The target, a DUF6455 domain-containing protein from Pleomorphomonadaceae, poses an awkward chemical problem: the site is largely a helix face and its flanking loops, where small residues and exposed backbone lie between a histidine and several arginines. An antibody Fv has to cover that surface while accommodating its polar groups.

Target sequence: MTDRPNIDTAIPHLMGRMASTLGINPAEAFDPATIEAAAERCTHCPDVAACREWLDLAAIRGADRPPELCANHDLFEKAGQIETI

Starting Fv: VH: DVQLQESGPSLVKPSQTLSLTCSVTGDSITKGEWSWIRKFPGNRLEYMGYVDYSGGTKYNPSLKSRISITRDTSKNQYYLDLNSVTTEDTATYYCANEDFEYWGQGTLVTVSA VL: DIVLTQSPATLSVTPGNSVSLSCRASQSVSTLFHWYQQKSHESPRLLIKYAFIRNSGIPSRFRGRGRGTRFRLSINSVETEDFGMYFCQQLLSVPYTFGGGTKLEIK

Co-folded model of the target and the binder:
């Protein structure tokens, strides 16, 4: 059974906000190991202030691609927008 | 494991200042935003304000300059002062971290003559 | 202030059935939107962050959806531990206002 288990991997605050802004639900888009690796990259991100500023603007203007400053840029860009309203 | 705990008096007289402390363990208050929220009798939640990683603050306008949120990074604590209280300030007071994943246990403060 | 209107105010359900709770914002909050459960004498428990991301430790029977002004929380196959108050919150702008709550109670 390698399907999406009924468990939660901890998602850092700004990682969750970034994923949600892009319409990505990490628990549905990625396996737990990928989520854990992404969380580790985000937890050690040196650009927290820039990330927050980008996210604040994106909440107003919308966004369809992750910012280059994001440590998970390639992961989120590959995933695209999966969650729709 | 992040934990927050509110402390302070449970009874305050009208016109006095309500002062509470949030003690944080397992994370540093020099990161993110650190909030105060209260719940009135009747299950109404009210966001009060935060102090952030730089010591900056943002308050609910409904609290009209009565509110002050400060911090002591050496103690990893942040504080709520609410001036000129009335019985309408009777509530359970909570502290919470930025994404509201972790909350203190809450402390009931009664404002009564 | 951004006003959040929760409906219904009270929802009676037999365990095993599914329910859906609604929250409407007076203006768009994008996906800056959380759902909480609060039982008597406990602190709020974050269930869903940012509209649809389950918080750590939250059972998969809880699902959130929405963007903009309309948000829903679904609870599939309600269990006895799920009864209590549910609150929504917007996080676009201070004050990060909460909804008035929905009480989920046993039918």
């Amino acid at each position: 059974m390698t399907d999406r288990p009924n468990i939660d991997t901890a998602i850092p605050h700004l990682m969750g906000r970034m994923a949600s802004t892009l319409g990505i639900n990490p628990a549905e888009a990625f396996d737990p190991a990928t989520i854990e690796a992404a969380a580790e990259r985000c937890t050690h991100c040196p650009d927290v202030a820039a990330c927050r500023e980008w996210l604040d603007l994106a909440a107003i203007r919308g966004a369809d691609r992750p910012p280059e400053l994001c440590a998970n840029h390639d992961l989120f860009e590959k995933a695209g927008q999966i969650e729709t309203i | 494991d992040v934990q927050l705990q509110e402390s302070g008096p449970s009874l305050v007289k009208p016109s006095q200042t309500l002062s509470l402390t949030c003690s944080v363990t397992g994370d540093s208050i020099t990161k993110g935003e650190w909030s105060w929220i209260r719940k009135f009798p009747g299950n109404r939640l009210e966001y009060m304000g935060y102090v952030d990683y730089s010591g900056g603050t943002k308050y609910n306008p409904s609290l009209k300059s009565r509110i002050s949120i400060t911090r002591d990074t050496s103690k990893n604590q942040y504080y709520l002062d609410l001036n000129s209280v009335t019985t309408e300030d009777t509530a359970t007071y909570y502290c919470a971290n930025e994404d509201f994943e972790y909350w203190g246990q809450g402390t009931l403060v009664t404002v009564s003559a | 202030d951004i006003v959040l209107t929760q409906s219904p105010a009270t929802l009676s359900v037999t365990p095993g059935n599914s329910v859906s709770l609604s929250c409407r914002a007076s203006q768009s909050v994008s996906t800056l939107f959380h759902w909480y459960q609060q039982k008597s004498h406990e602190s709020p428990r974050l269930l869903i962050k940012y509209a649809f991301i389950r918080n750590s430790g939250i059972p998969s029977r809880f699902r959130g959806r929405g963007r903009g002004t309309r948000f829903r929380l679904s609870i599939n196959s309600v269990e006895t531990e799920d009864f209590g108050m549910y609150f929504c919150q917007q996080l676009l702008s201070v004050p990060y206002t909460f909804g008035g709550g929905t009480k989920l109670e046993i039918k």

All structures and binding effects here come from computation, with nothing measured. Numbering is sequential along each chain rather than by an antibody scheme. Antibody residues are marked heavy or light, and each step is compared with the incumbent, the best design up to that point.

At the start, light CDR-L2 lies across the target's helix. Light Tyr50 hydrogen-bonds to target His13 and Ser20, light Phe52 covers the stretch from Ser20 to Asn25, and light Ile53 rests against Gly16, Ser20 and Pro26. From CDR-H3, heavy Glu98 contacts target His13 and forms a salt bridge with Arg52.

Step 1, light F52I with light N55P, leaves the predicted hold on the target far looser than the incumbent's. Light Ile52 keeps the backbone hydrogen bond to target Asn25 and still touches Ser20, but gives up Gly23 and Ile24. A flat ring probably covers this glycine-containing turn better than a branched chain can. Light position 55 makes no lasting contact either way, though proline could also strain the loop.

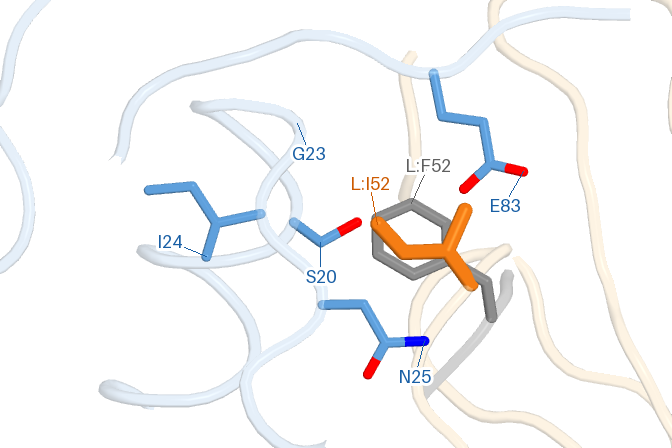
Light F52I beside target Ser20, Gly23, Ile24 and Asn25, with the old side chain gray, the new one orange and target residues blue. Only one of the repeated predictions is pictured each time, with dashes for its possible hydrogen bonds; the description keeps to bonds found in a majority of the models.

Step 2 combines heavy G32N, light Y50L and light F52P, and the thing to know is that it weakens the predicted interaction. Light Leu50 still meets target Gly16 and Arg17 but loses His13, having no hydroxyl to offer it. Light Pro52 retains only Asn25, and heavy Asn32 finds no steady partner. The backbone hydrogen bonds at light 50 and 52 survive, which suggests that they cannot make up for the missing rings.

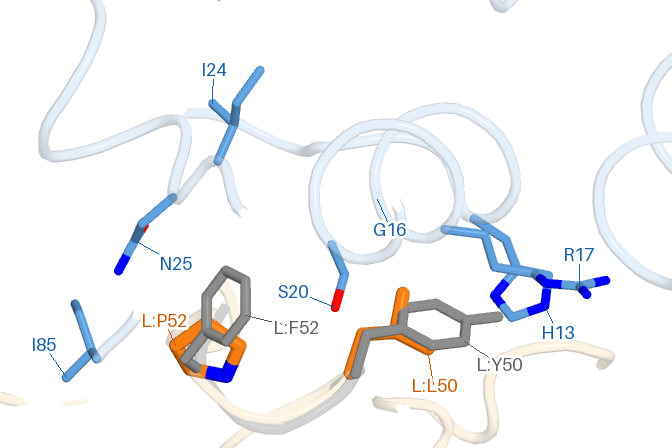
Light Y50L and F52P with target His13, Gly16, Arg17, Ser20, Ile24 and Asn25.

With step 3's light Y50V and I53R included, the binder is expected to underperform the incumbent badly. No reliable binding geometry emerges, so there are no new contacts to read. Plausibly, valine is too short to reach target His13, while arginine brings a long, charged chain to the snug spot by Gly16 and Pro26.

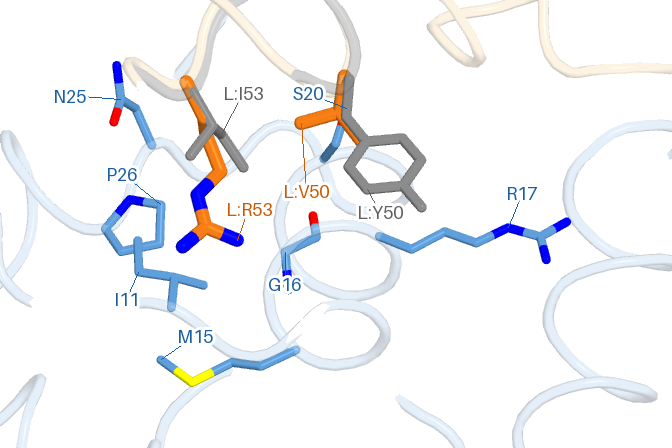
Light Y50V and I53R laid onto the incumbent's pose, near target Gly16, Arg17, Ser20 and Pro26.

Step 4 brings heavy E33Y and light F33L, and the modelled interaction is essentially undisturbed. Heavy Glu33 has no lasting contact, whereas the tyrosine lies against target Arg52, a common pairing of aromatic ring and arginine. Light position 33 stays out of the interface. An added contact evidently need not bring a net gain, and neither edit is kept.

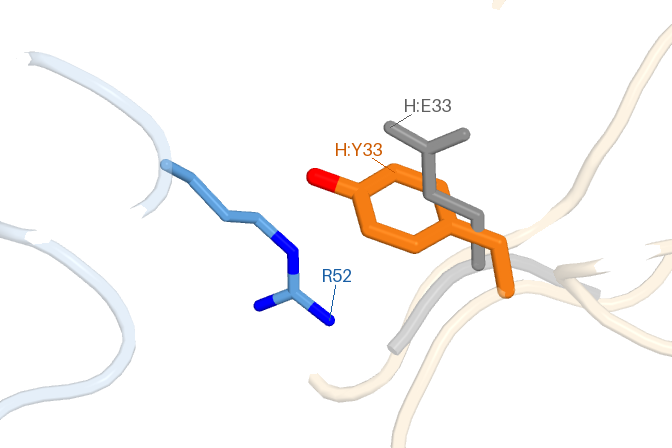
Heavy E33Y next to target Arg52.

In step 5, light Y50T and S56I leave the computed grip much looser. This variant cannot be placed on the target with confidence. Light Ser56 only grazes target Asp8 and Ala10, so it has little to lose, while light Tyr50 spans His13, Gly16, Arg17 and Ser20. Shrinking it to threonine is the likelier cause, though the two edits are not separated.

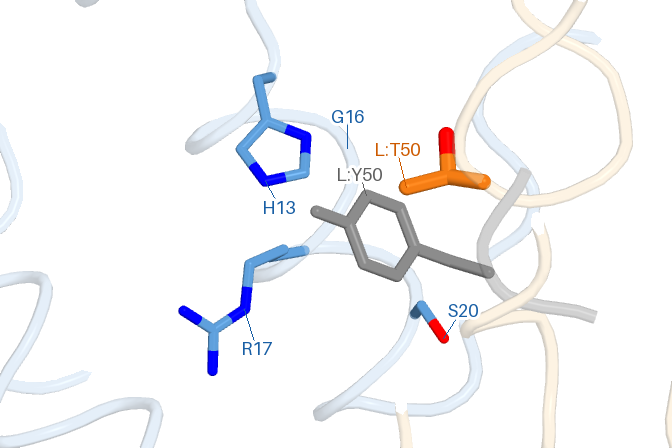
Light Y50T facing target His13, Gly16, Arg17 and Ser20.

The thing to know about step 6, light I53M, R54K and S56N, is that it weakens predicted binding. Light Met53 reaches target Ile11 and keeps Gly16 and Pro26, but leaves Ser20. Light Lys54 loses the arginine's faint touch on Asp8, which light Asn56 now contacts, and light Leu32 comes away from Arg17. Losing contact along the helix may outweigh the gains on the loop, but these trades give no clear explanation.

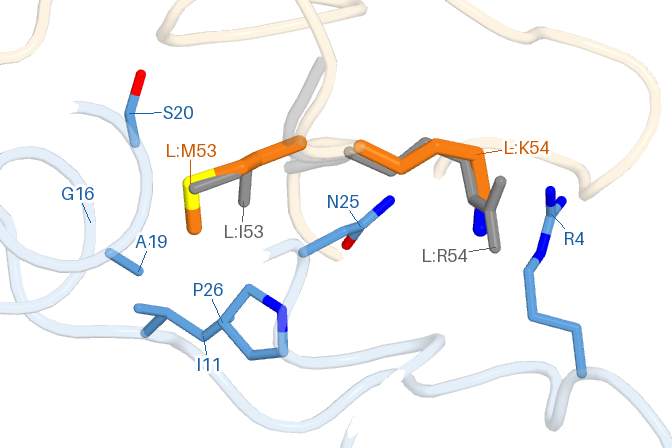
Light I53M and R54K among target Arg4, Ile11, Gly16, Ser20 and Pro26.

As long as step 7's light S30N and K49W are included, the binder is predicted to outbind the incumbent. Light Lys49, a framework residue, offers a hydrogen bond to the backbone of target Ile11; tryptophan instead lays a broad ring against Ile11, His13 and Gly16, taking over Gly16 from light Tyr50. Glycine leaves room on a helix that such a ring can fill, and removing a positive charge may also suit this arginine-rich site. Meanwhile light Asn30 and Leu32 both settle against target Ala59. Either edit could be responsible, and both pass into the new incumbent.

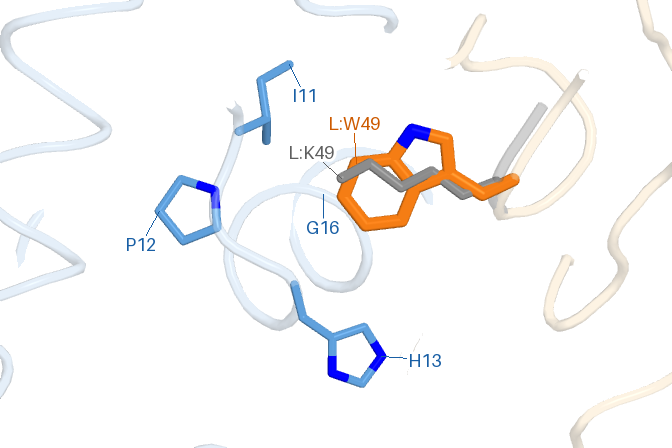
Light K49W with target Ile11, Pro12, His13 and Gly16.

Step 8 makes heavy D99S, light L32Q and light I53L, and due to these edits the modelled interaction is reinforced. Heavy Ser99 keeps the aspartate's contact with target His13 without its charge. Light Gln32 stays on Ala59 but loses the leucine's packing against Arg17. Light Leu53 holds Gly16 and exchanges Pro26 for Asn25. Elsewhere, light Leu92 gains Ala59 and heavy Tyr53 gains Arg52, while light Arg67 loses a hydrogen bond to the Ser20 backbone. The benefit may be a better overall seating, with no single edit identifiable as its source. All three carry forward.

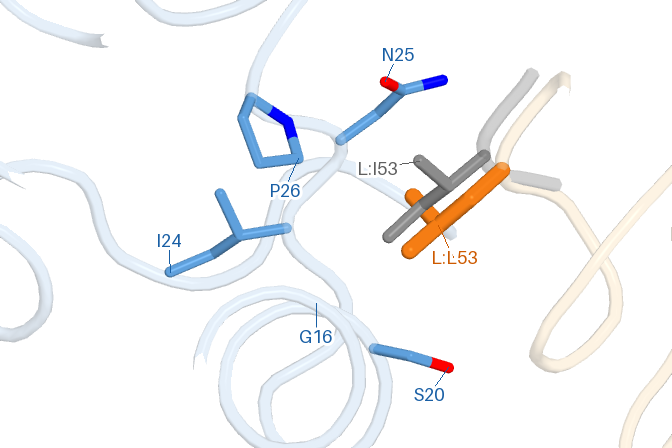
Light I53L beside target Gly16, Ser20, Asn25 and Pro26.

Step 9, heavy E33Y with light T31N and S56L, leaves the predicted hold tighter. Light Thr31 hydrogen-bonds to target Ser20, and asparagine's amide extends this to Thr21, a good match for neighbouring hydroxyls. Light Leu56 reaches Asp8 and Ala10, where serine has no steady contact. Heavy Tyr33 again meets Arg52, but heavy Tyr53 lets go of it. Since heavy E33Y brought no net gain in step 4, the light edits are the likelier contributors, although the background has changed. This variant becomes the incumbent.

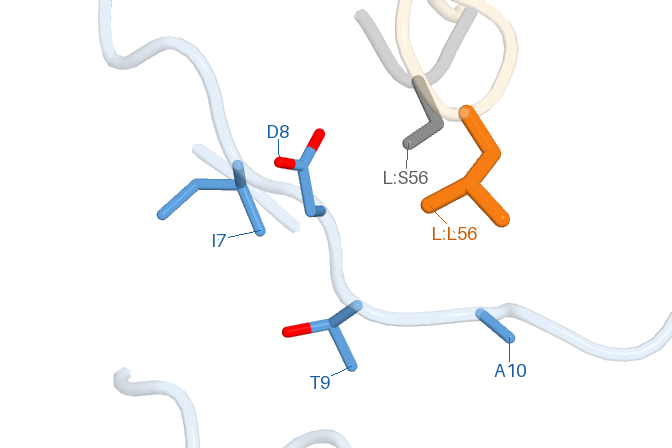
Light S56L by the target loop of Ile7, Asp8, Thr9 and Ala10.

For step 10, light Y50E, F52Y and L92I, the thing to know is that the computed interaction weakens sharply. Light Glu50 abandons target His13 and Arg17 for a salt bridge with Arg4, and the pose shifts. Heavy Glu98 moves from His13 and Arg52 to Thr2 and Asp3, heavy Tyr33 loses Arg52, and light Ile92 only skims Ala59. Light Tyr52 keeps the phenylalanine's contacts and adds a hydrogen bond to the Gly23 backbone, so it looks the least suspect. The new salt bridge seems poor payment for the contacts around His13.

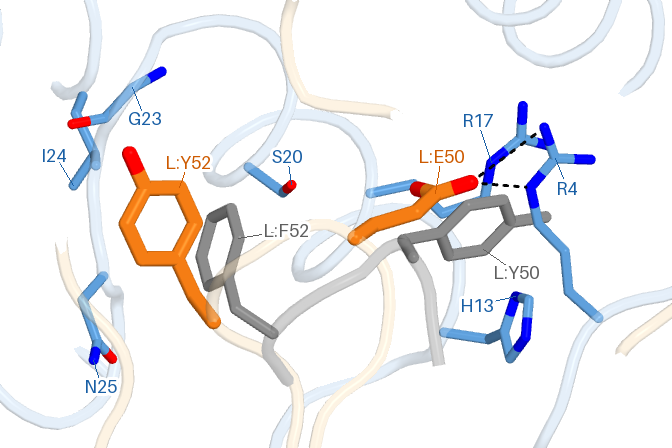
Light Y50E and F52Y with target Arg4, His13, Arg17, Ser20, Gly23 and Asn25.

Carrying heavy Y53W, light Q32E and light L53R, the binder of step 11 is expected to fall far short of the incumbent. Its placement is too uncertain to assign contacts. In the incumbent, light Gln32 by now hydrogen-bonds to target Arg17, light Leu53 fits against Gly16, Ser20 and Asn25, and heavy Tyr53 just brushes Arg52. Arginine at light 53 also featured in step 3, which suggests a poor fit there, though both times it comes with other edits.

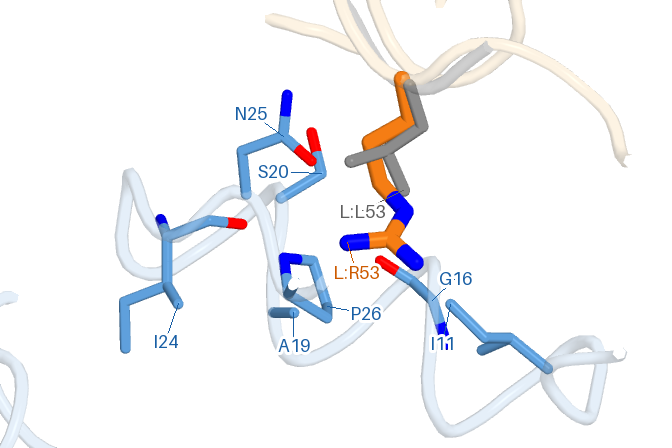
Light L53R laid onto the incumbent's pose, near target Gly16, Ser20, Asn25 and Pro26.

Step 12 pairs light F52N with light L92I, and the predicted interaction is severely undermined. Light Asn52 makes only glancing contact with target Ser20 and Asn25, leaving Gly23 and Ile24 uncovered. Light Ile92 again hardly reaches Ala59, perhaps because it branches closer to the backbone than leucine does. Light Asn31 also loses its hydrogen bond to Thr21.

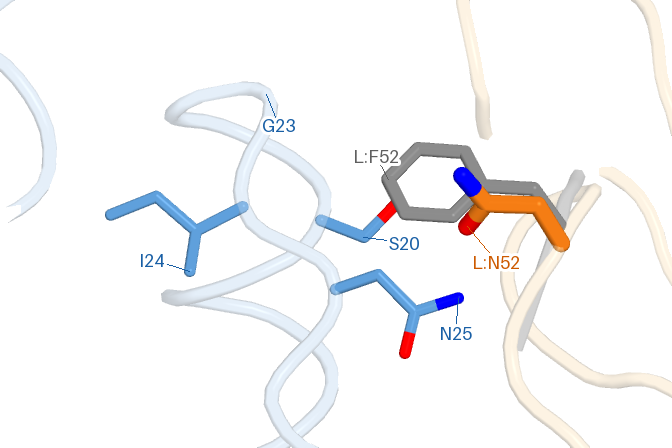
Light F52N opposite target Ser20, Gly23, Ile24 and Asn25.

In step 13, light F52V, L56F and L92T leave the modelled hold far looser. No dependable complex is predicted, so the explanation rests on what is replaced: the ring over target Gly23 and Ile24, the leucine by Asp8 and Ala10, and the leucine on Ala59. Valine fits the pattern of non-aromatic residues faring poorly at light 52, but all three edits could contribute.

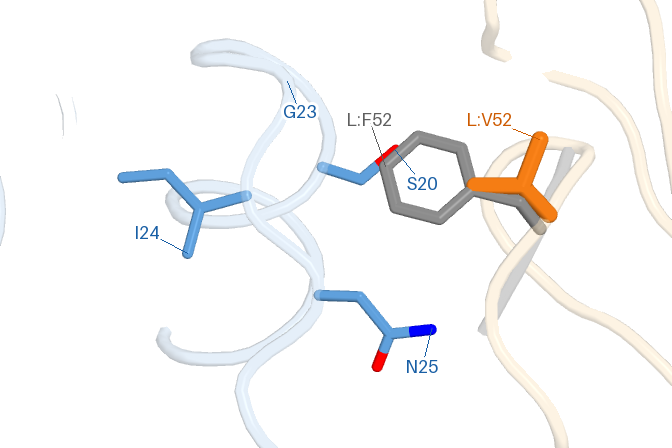
Light F52V laid onto the incumbent's pose, by target Ser20, Gly23, Ile24 and Asn25.

The thing to know about step 14, heavy Y53D and light N31H, is that it weakens the predicted interaction. Heavy Asp53 forms a salt bridge with target Arg52, and light Arg54 gains a hydrogen bond to Asn6. However, light His31 loses the hydrogen bonds to Ser20 and Thr21, and light Asn30 slips off Ala59. The stiffer imidazole probably cannot meet those hydroxyls as the amide does, and an exposed salt bridge often yields little once the cost of shedding water is paid.

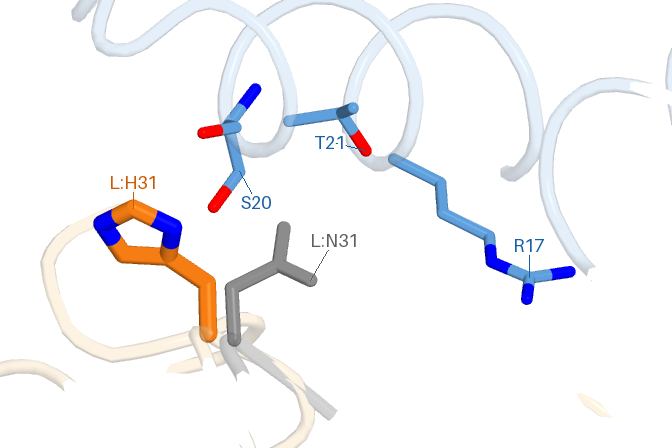
Light N31H near target Arg17, Ser20 and Thr21.

With heavy G32K, heavy S99N and light R54H, step 15 is predicted to underperform the incumbent by a wide margin. Light Arg54 hydrogen-bonds to the backbone of target Pro5 despite lying near the like-charged Arg4; histidine gives up that bond and leans on Asn6. Heavy Asn99 still touches His13. Heavy Lys32 makes no steady contact, though it adds positive charge at a position close to Arg52. These modest changes do not account for so large a drop.

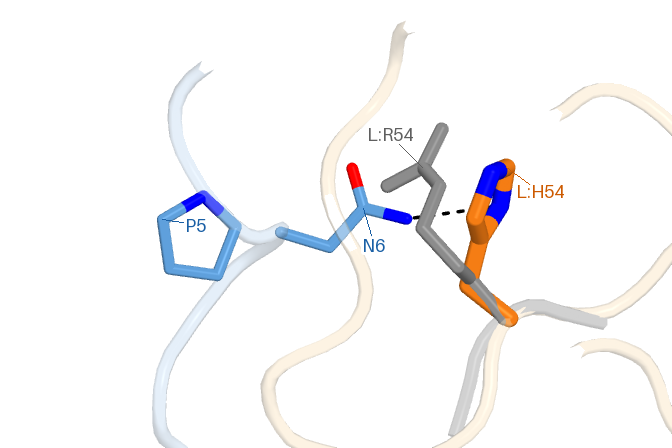
Light R54H beside target Pro5 and Asn6.

The best design overall is the one from step 9, with a confidently modelled interface and far better predicted binding than the start. It carries heavy E33Y and D99S, plus light S30N, T31N, L32Q, K49W, I53L and S56L.

Final Fv: VH: DVQLQESGPSLVKPSQTLSLTCSVTGDSITKGYWSWIRKFPGNRLEYMGYVDYSGGTKYNPSLKSRISITRDTSKNQYYLDLNSVTTEDTATYYCANESFEYWGQGTLVTVSA VL: DIVLTQSPATLSVTPGNSVSLSCRASQSVNNQFHWYQQKSHESPRLLIWYAFLRNLGIPSRFRGRGRGTRFRLSINSVETEDFGMYFCQQLLSVPYTFGGGTKLEIK

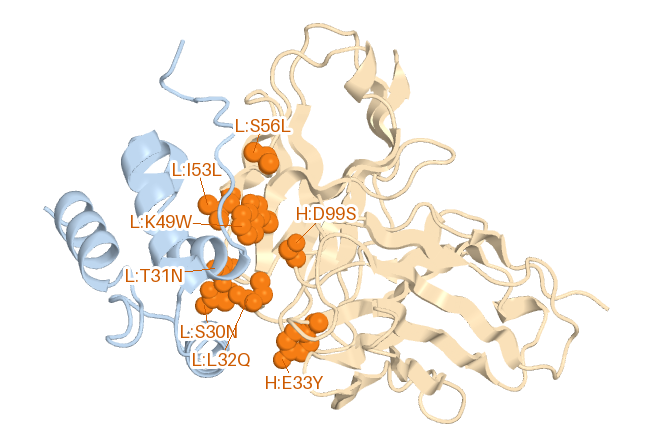
The whole final complex, with the target pale blue, the binder pale orange and side chains that differ from the start as orange spheres.

For this target, the predictions favor an aromatic core on the light chain: Trp49 over target Ile11, His13 and Gly16, Tyr50 hydrogen-bonding to His13, and Phe52 across Ser20 to Asn25. Around it they favor leucines at light 53, 56 and 92, against Gly16, the Asp8 to Ala10 loop and Ala59 respectively. Neutral amides suit light 30 to 32, contacting Ala59 and hydrogen-bonding to Arg17, Ser20 and Thr21. The heavy chain supports this with Glu98 between His13 and Arg52, and with Tyr33 and Ser99 alongside.

Because the edits come in groups, these preferences are inferences. The predictions argue against non-aromatic residues at light 50 or 52, arginine at light 53, and isoleucine or threonine at light 92, and they give no reason to replace light Arg54. They also disfavor gaining a salt bridge to a target arginine at the cost of the close fit and hydrogen bonds along the helix from His13 to Thr21.